# A nanobody against a bacterial acylphosphatase

A tryptophan sits on a strand of the target, an acylphosphatase from Candidatus Beckwithbacteria, near a helix bearing both basic and hydrophobic side chains. The nanobody meets this surface mainly through CDR3.

Target: MKIIVSGRIQGVGFRYWLKGKFMELGIDGKVWNNDDGTVGVEFSAGSDPSKKLLGMLKQGPPLARVDKVTILKE

Starting nanobody: QVQLVESGGGVVQAGGSLRLSCAASGSSYSVGPMAWYRQAPGNVRRLVAAISEDGRTPNYEDSVRGRFTISRDNAENTVSLQMNSLKPEDTAIYYCNVILYNARRGEERISWGQGTQVTVSS

Here is the predicted structure of the unmutated complex.
């Protein structure tokens, strides 16, 4: 699954928080900043831990404002 | 692509020792912090030991402190866990964990090994 997260999400500990979720859930994943201020996220879909992670992305960490979660590839 | 190859698990008597090893291979990434986690049946995967990128700063779960020693070899991109004075409660699947960086792309990757079983019999 490949996802773009939009909002106030760079510079607020989003990638650090997300790495913690990958570790907690035992998921291989990638995270990167895009030049347009969005954050890219990639992980394996279709498992129970992966569905839990998708829900957490919509919330984000306390300092982030998540405006949109866009699925590019399922 | 990064592959993590774990070794050193097995069955051992209580009071015995095992040494786990995990090598990260094949990468355009910088290898960051490395760690060992473990998961007993019915439980979440929990940190056992972690080691900083330069190999100088280990961190341990309280229940293994003084018995386990984490180390890394940055020439080989290998992390090891020396496990001494093993107890039945140390029985778990042990997973290697690596954080990888591509600073040029601002990319961070979290990768897990497939796990190696450690069984400590009484």

All structures and outcomes here come from computation, not experiment. Numbering is sequential along each chain, not an antibody scheme. Substitutions are always in the nanobody, and each mutant is compared with the parent sequence, the best design so far.

## Glutamate 107 to threonine, arginine 109 to phenylalanine

Glu107 lies against target Trp32 and forms a salt bridge with target Lys30, which Arg109 also touches despite their like charges. The mutant is expected to fall far short of the parent sequence. No reliable pose emerges; losing the salt bridge may contribute.

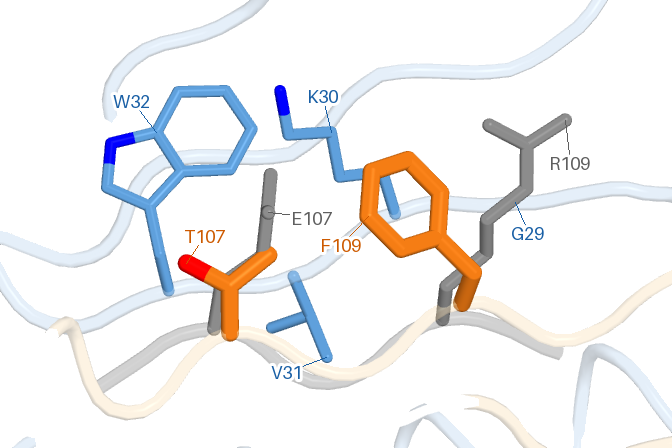
Thr107 and Phe109 near target Lys30 and Trp32, with old side chains gray, new ones orange and target residues blue. Dashes in these pictures mark polar contacts in a single prediction; a bond that most other predictions lack is treated as absent in the text.

## Tyrosine 29 to arginine, glutamate 107 to leucine, isoleucine 110 to tryptophan

Tyr29 grazes target Lys30, Glu107 pairs with it, and Ile110 rests on target Lys19 and Phe22. With these substitutions, the predicted hold is much weaker. The pose is uncertain, though tryptophan may be too bulky against the helix.

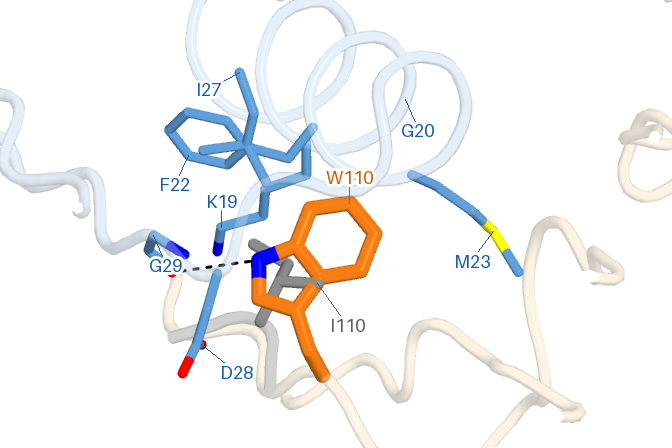
Isoleucine 110 to tryptophan, near target Lys19, Phe22 and Met23.

## Serine 28 to glycine, glutamate 108 to aspartate

Ser28 makes no lasting contact, while Glu108 forms salt bridges with target Arg15 and Lys19 and a backbone hydrogen bond with target Val31. The computed effect is favorable, and both substitutions are kept. Asp108 preserves these contacts, although Glu107 loses its salt bridge. The shorter acid may pay less to become ordered, but Gly28 could also contribute.

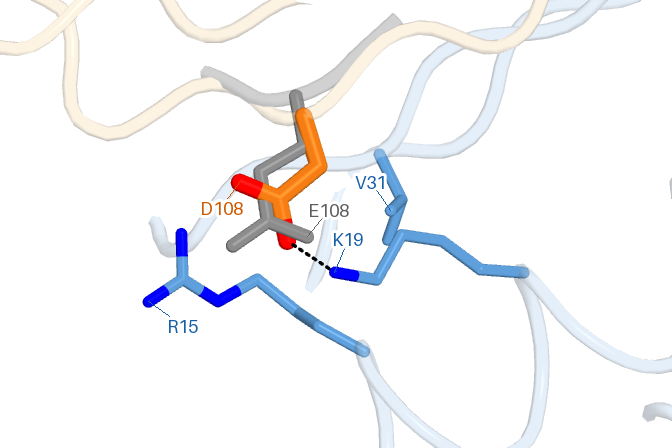
Glutamate 108 to aspartate, with target Arg15, Lys19 and Val31.

## Aspartate 108 to glutamate, isoleucine 110 to tyrosine

Asp108 engages target Arg15 and Lys19, and Ile110 covers target Lys19, Phe22 and Met23. This mutant is modelled to underperform the parent sequence. Tyr110 additionally reaches target Val31 and Glu107 regains its salt bridge, but Glu108 keeps only its backbone bond. The ring may crowd the acid away from its partners.

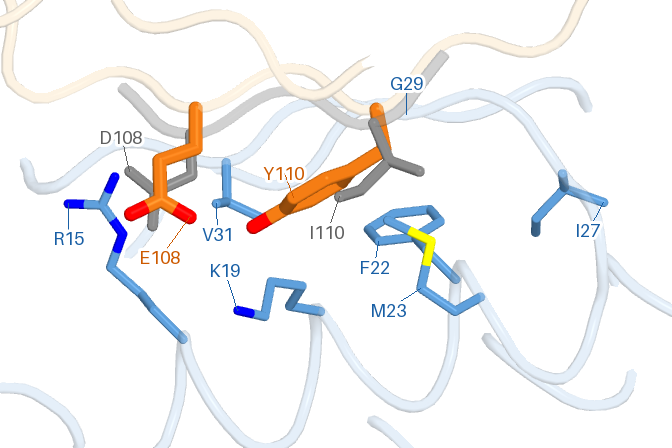
Tyr110 and Glu108, with target Arg15, Lys19, Phe22 and Val31.

## Asparagine 97 to isoleucine, glycine 106 to aspartate, glutamate 107 to tryptophan

Asn97 brushes target Met23, the Gly106 backbone bonds to target Arg15, and Glu107 leans on target Lys30. Predicted affinity is diminished. Ile97 settles on Met23, Asp106 keeps the backbone bond, and Trp107 contacts target Lys30 and Trp32. The added packing perhaps cannot replace an acid beside the lysine.

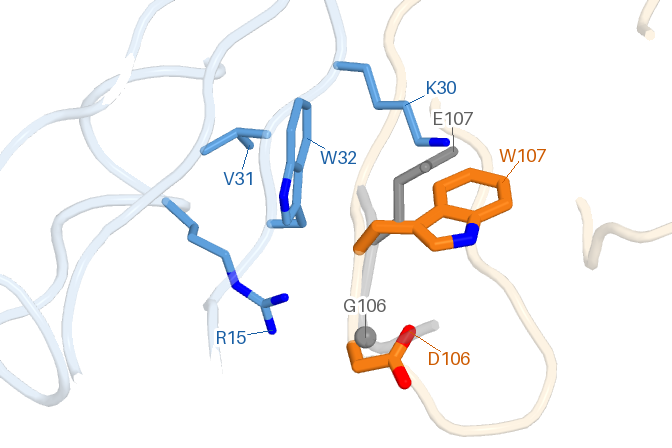
Trp107 and Asp106, with target Arg15, Lys30 and Trp32.

## Proline 33 to arginine, serine 111 to leucine

Pro33 has no stable contact, and Ser111 only skims target Asp28. The mutant is predicted to bind better and becomes the parent sequence. Arg33 and Leu111 touch target Met23 and Asp28, respectively, only lightly. Elsewhere, Gly106 gains a backbone bond to target Asn33 and Glu107 recovers its salt bridge, while Ile110 leaves Met23. The benefit may be indirect, through loop positioning.

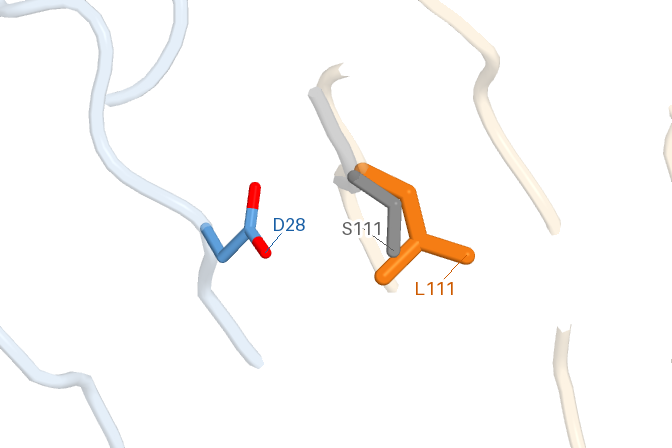
Serine 111 to leucine, beside target Asp28.

## Glutamate 107 to tryptophan, isoleucine 110 to glutamine

Glu107 contacts target Lys30 and Trp32, and Ile110 sits on target Lys19 and Phe22. Given these substitutions, expected binding falls far below that of the parent sequence. No convincing pose is found. Trp107 retained a pose earlier, which casts suspicion on placing polar glutamine against a hydrophobic patch.

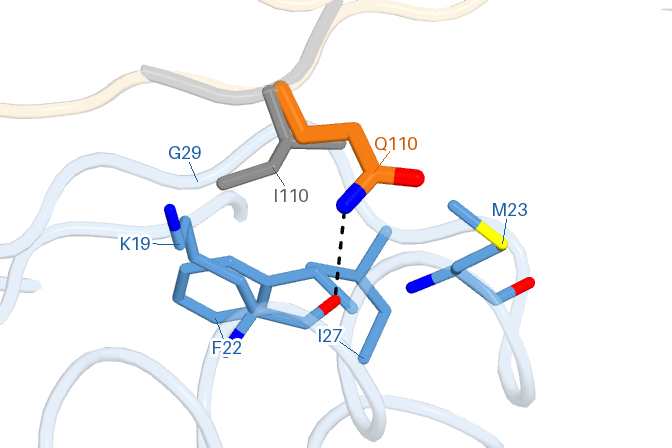
Isoleucine 110 to glutamine, near target Lys19, Phe22 and Met23.

## Glycine 106 to threonine, arginine 109 to isoleucine

The Gly106 backbone bonds to target Arg15 and Asn33, and Arg109 lies along target Lys30. The model has the target held more tightly, so both substitutions carry forward. Thr106 keeps the Asn33 bond, the Arg105 backbone takes over Arg15, and Leu111 closes onto target Asp28. Ile109 contacts Lys30 without a competing positive charge. Both new residues are β-branched, which plausibly favors an extended backbone.

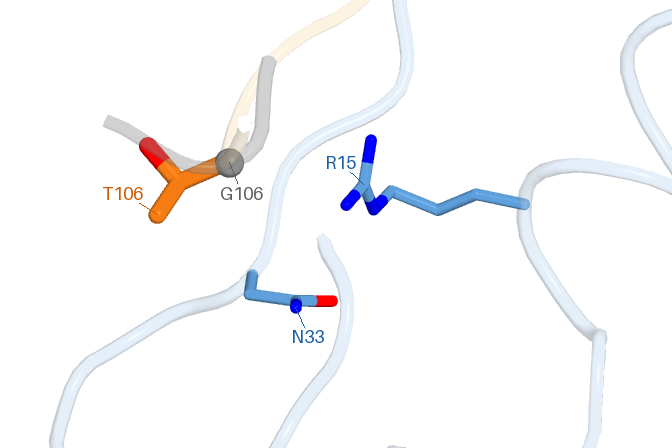
Glycine 106 to threonine, with target Arg15 and Asn33.

## Threonine 106 to glycine, aspartate 108 to glutamate

Thr106 bonds to the backbone of target Asn33, and Asp108 pairs with target Arg15 and Lys19. These reversions are computed to be unfavorable. Glu108 keeps the salt bridges, and the Arg15 backbone bond passes from Arg105 back to Gly106. With contacts so similar, extra flexibility is a possible cost.

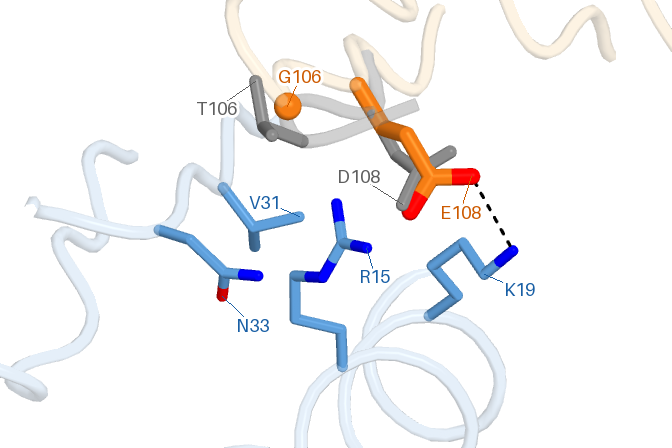
Glu108 and Gly106, with target Arg15, Lys19, Val31 and Asn33.

## Tyrosine 29 to serine, isoleucine 99 to methionine, arginine 105 to proline

Tyr29 is in slight contact with target Lys30, Ile99 packs against target Met23, and the Arg105 backbone bonds to target Arg15. The mutant underperforms in the prediction. Met99 still meets Met23, but Ser29 and Pro105 make no persistent contact, and Glu107 loses its salt bridge. Proline may distort the loop.

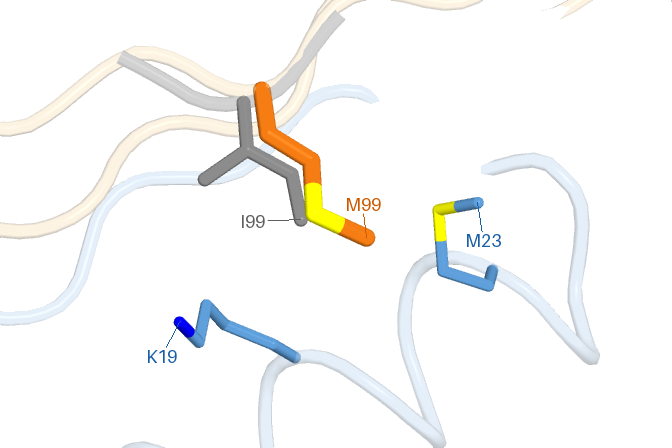
Isoleucine 99 to methionine, with target Lys19 and Met23.

## Serine 30 to threonine, isoleucine 99 to threonine, leucine 100 to phenylalanine

Of these residues, only Ile99 steadily touches the target, at Met23. Predicted affinity improves, and all three substitutions join the parent sequence. Thr99 merely brushes target Lys19 and Met23, while Thr30 and Phe100 make no regular contact. The contacts do not explain the gain.

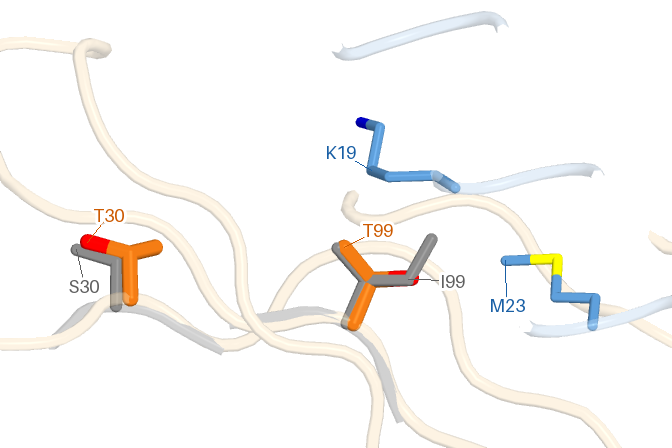
Thr99 and Thr30, with target Lys19 and Met23.

## Threonine 106 to asparagine, aspartate 108 to glutamate

Thr106 bonds to target Asn33, and Asp108 to target Arg15, Lys19 and Val31. Versus the parent sequence, the mutant is predicted to bind worse. Asn106 adds packing on Asn33 and takes the Arg15 bond from Arg105, while Glu108 matches the aspartate's contacts. Lost β-branching or the longer acid may be responsible.

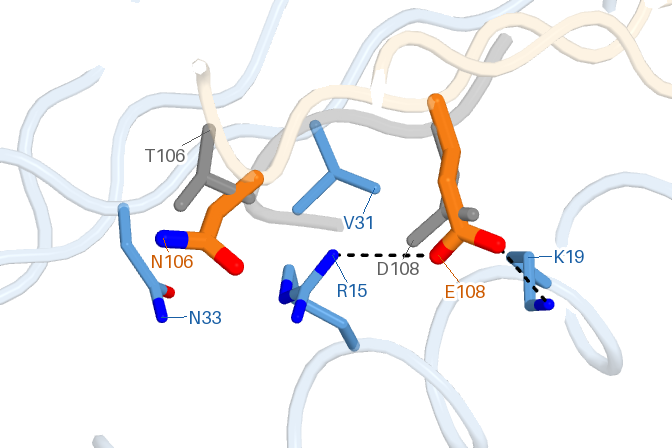
Glu108 and Asn106, with target Arg15, Lys19, Val31 and Asn33.

## Aspartate 108 to leucine, isoleucine 110 to leucine

Asp108 and Ile110 both meet the target helix, and their backbones bond to target Val31 and Gly29, respectively. The mutant is expected to fall well short. The modelled nanobody moves elsewhere, with Leu108 on target Ile71 and Leu110 on target Lys58 and Val69. Removing the acid probably costs the original site an anchor.

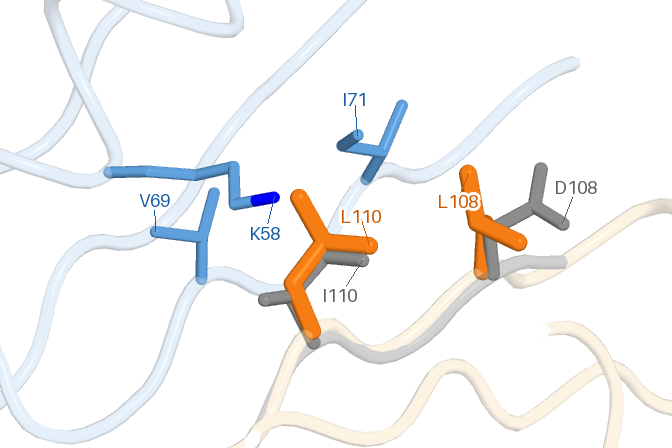
Leu110 and Leu108 with target Lys58, Val69 and Ile71, the old binder laid onto the new pose.

## Arginine 105 to aspartate, threonine 106 to glycine, isoleucine 109 to tyrosine

Arg105 and Thr106 bond through their backbones to target Arg15 and Asn33, respectively, and Ile109 rests on target Lys30. The computed grip is far weaker. Asp105 only grazes Asn33, Gly106 picks up Arg15, and Tyr109 spreads over target Gly29 and Lys30. A looser loop is possible, but these contacts hardly explain so large a drop.

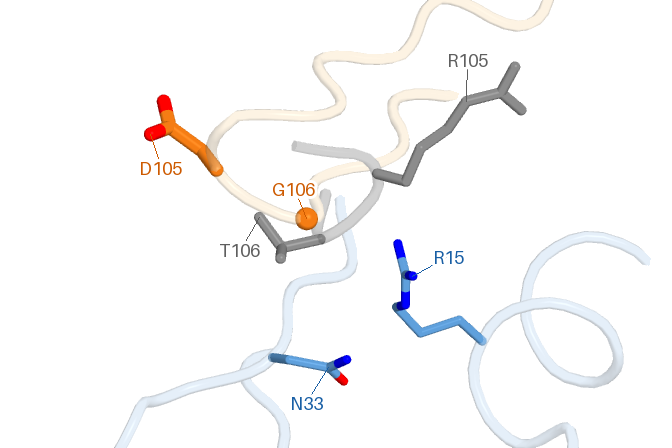
Gly106 and Asp105, with target Arg15 and Asn33.

## Threonine 106 to glycine, aspartate 108 to glutamate, alongside Thr30, Thr99 and Phe100

The same reversions meet the updated parent sequence, where Thr106 still bonds to target Asn33 and Asp108 to target Arg15 and Lys19. The predicted effect is strongly unfavorable. Glu108 retains its contacts, but Gly106 bonds only to Arg15, displacing Arg105. Losing the Asn33 bond may explain the larger penalty this time.

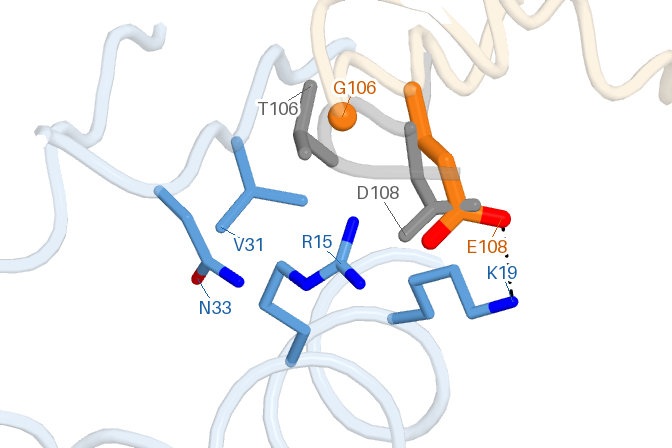
Glu108 and Gly106, with target Arg15, Lys19, Val31 and Asn33.

## Aspartate 108 to glutamate, isoleucine 110 to arginine

Asp108 pairs with target Arg15 and Lys19, beside Ile110 on target Lys19, Phe22 and Met23. This mutant is modelled to underperform badly. It has no dependable pose. Since Glu108 keeps a pose in other mutants, the likelier cause is arginine's charge on a hydrophobic patch next to Lys19.

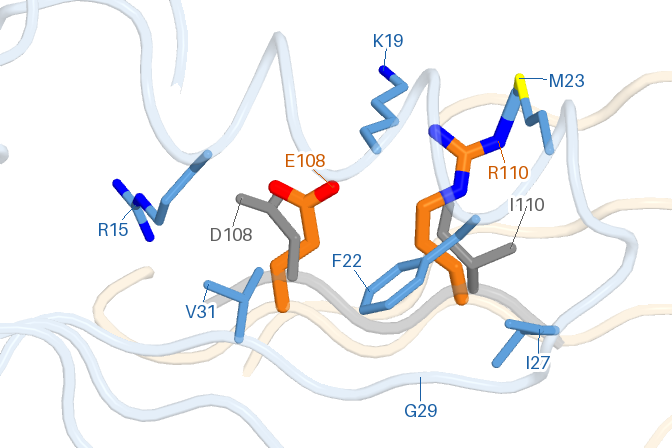
Arg110 and Glu108, near target Arg15, Lys19, Phe22 and Met23.

## What this target wants from a binder

The best design carries Gly28, Thr30, Arg33, Thr99, Phe100, Thr106, Asp108, Ile109 and Leu111. It is predicted to bind far better than the starting nanobody, with a confidently modelled interface.

Final nanobody: QVQLVESGGGVVQAGGSLRLSCAASGSGYTVGRMAWYRQAPGNVRRLVAAISEDGRTPNYEDSVRGRFTISRDNAENTVSLQMNSLKPEDTAIYYCNVTFYNARRTEDIILWGQGTQVTVSS

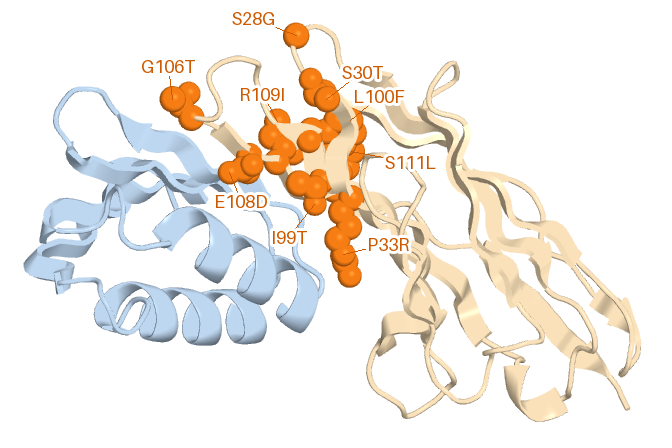
The final complex, target pale blue and nanobody pale orange, with side chains that differ from the start as orange spheres.

The predictions favor an extended CDR3 whose backbone pairs with target Asn33, Val31 and Gly29 through positions 106, 108 and 110. Along it, they prefer an acid at 107 for target Lys30, a short acid at 108 for target Arg15 and Lys19, and isoleucine at 110 for target Phe22 and Met23. Threonine at 106 and isoleucine at 109 fit well. Framework Trp112, never varied, covers target Met23 and Gly26 through Asp28.

The predictions disfavor removing either acid, lengthening Asp108, restoring glycine at 106, or putting aromatic, polar or charged residues at 110. Additional packing does not by itself ensure a better prediction. Because every mutant combines substitutions, each single-position preference remains an inference.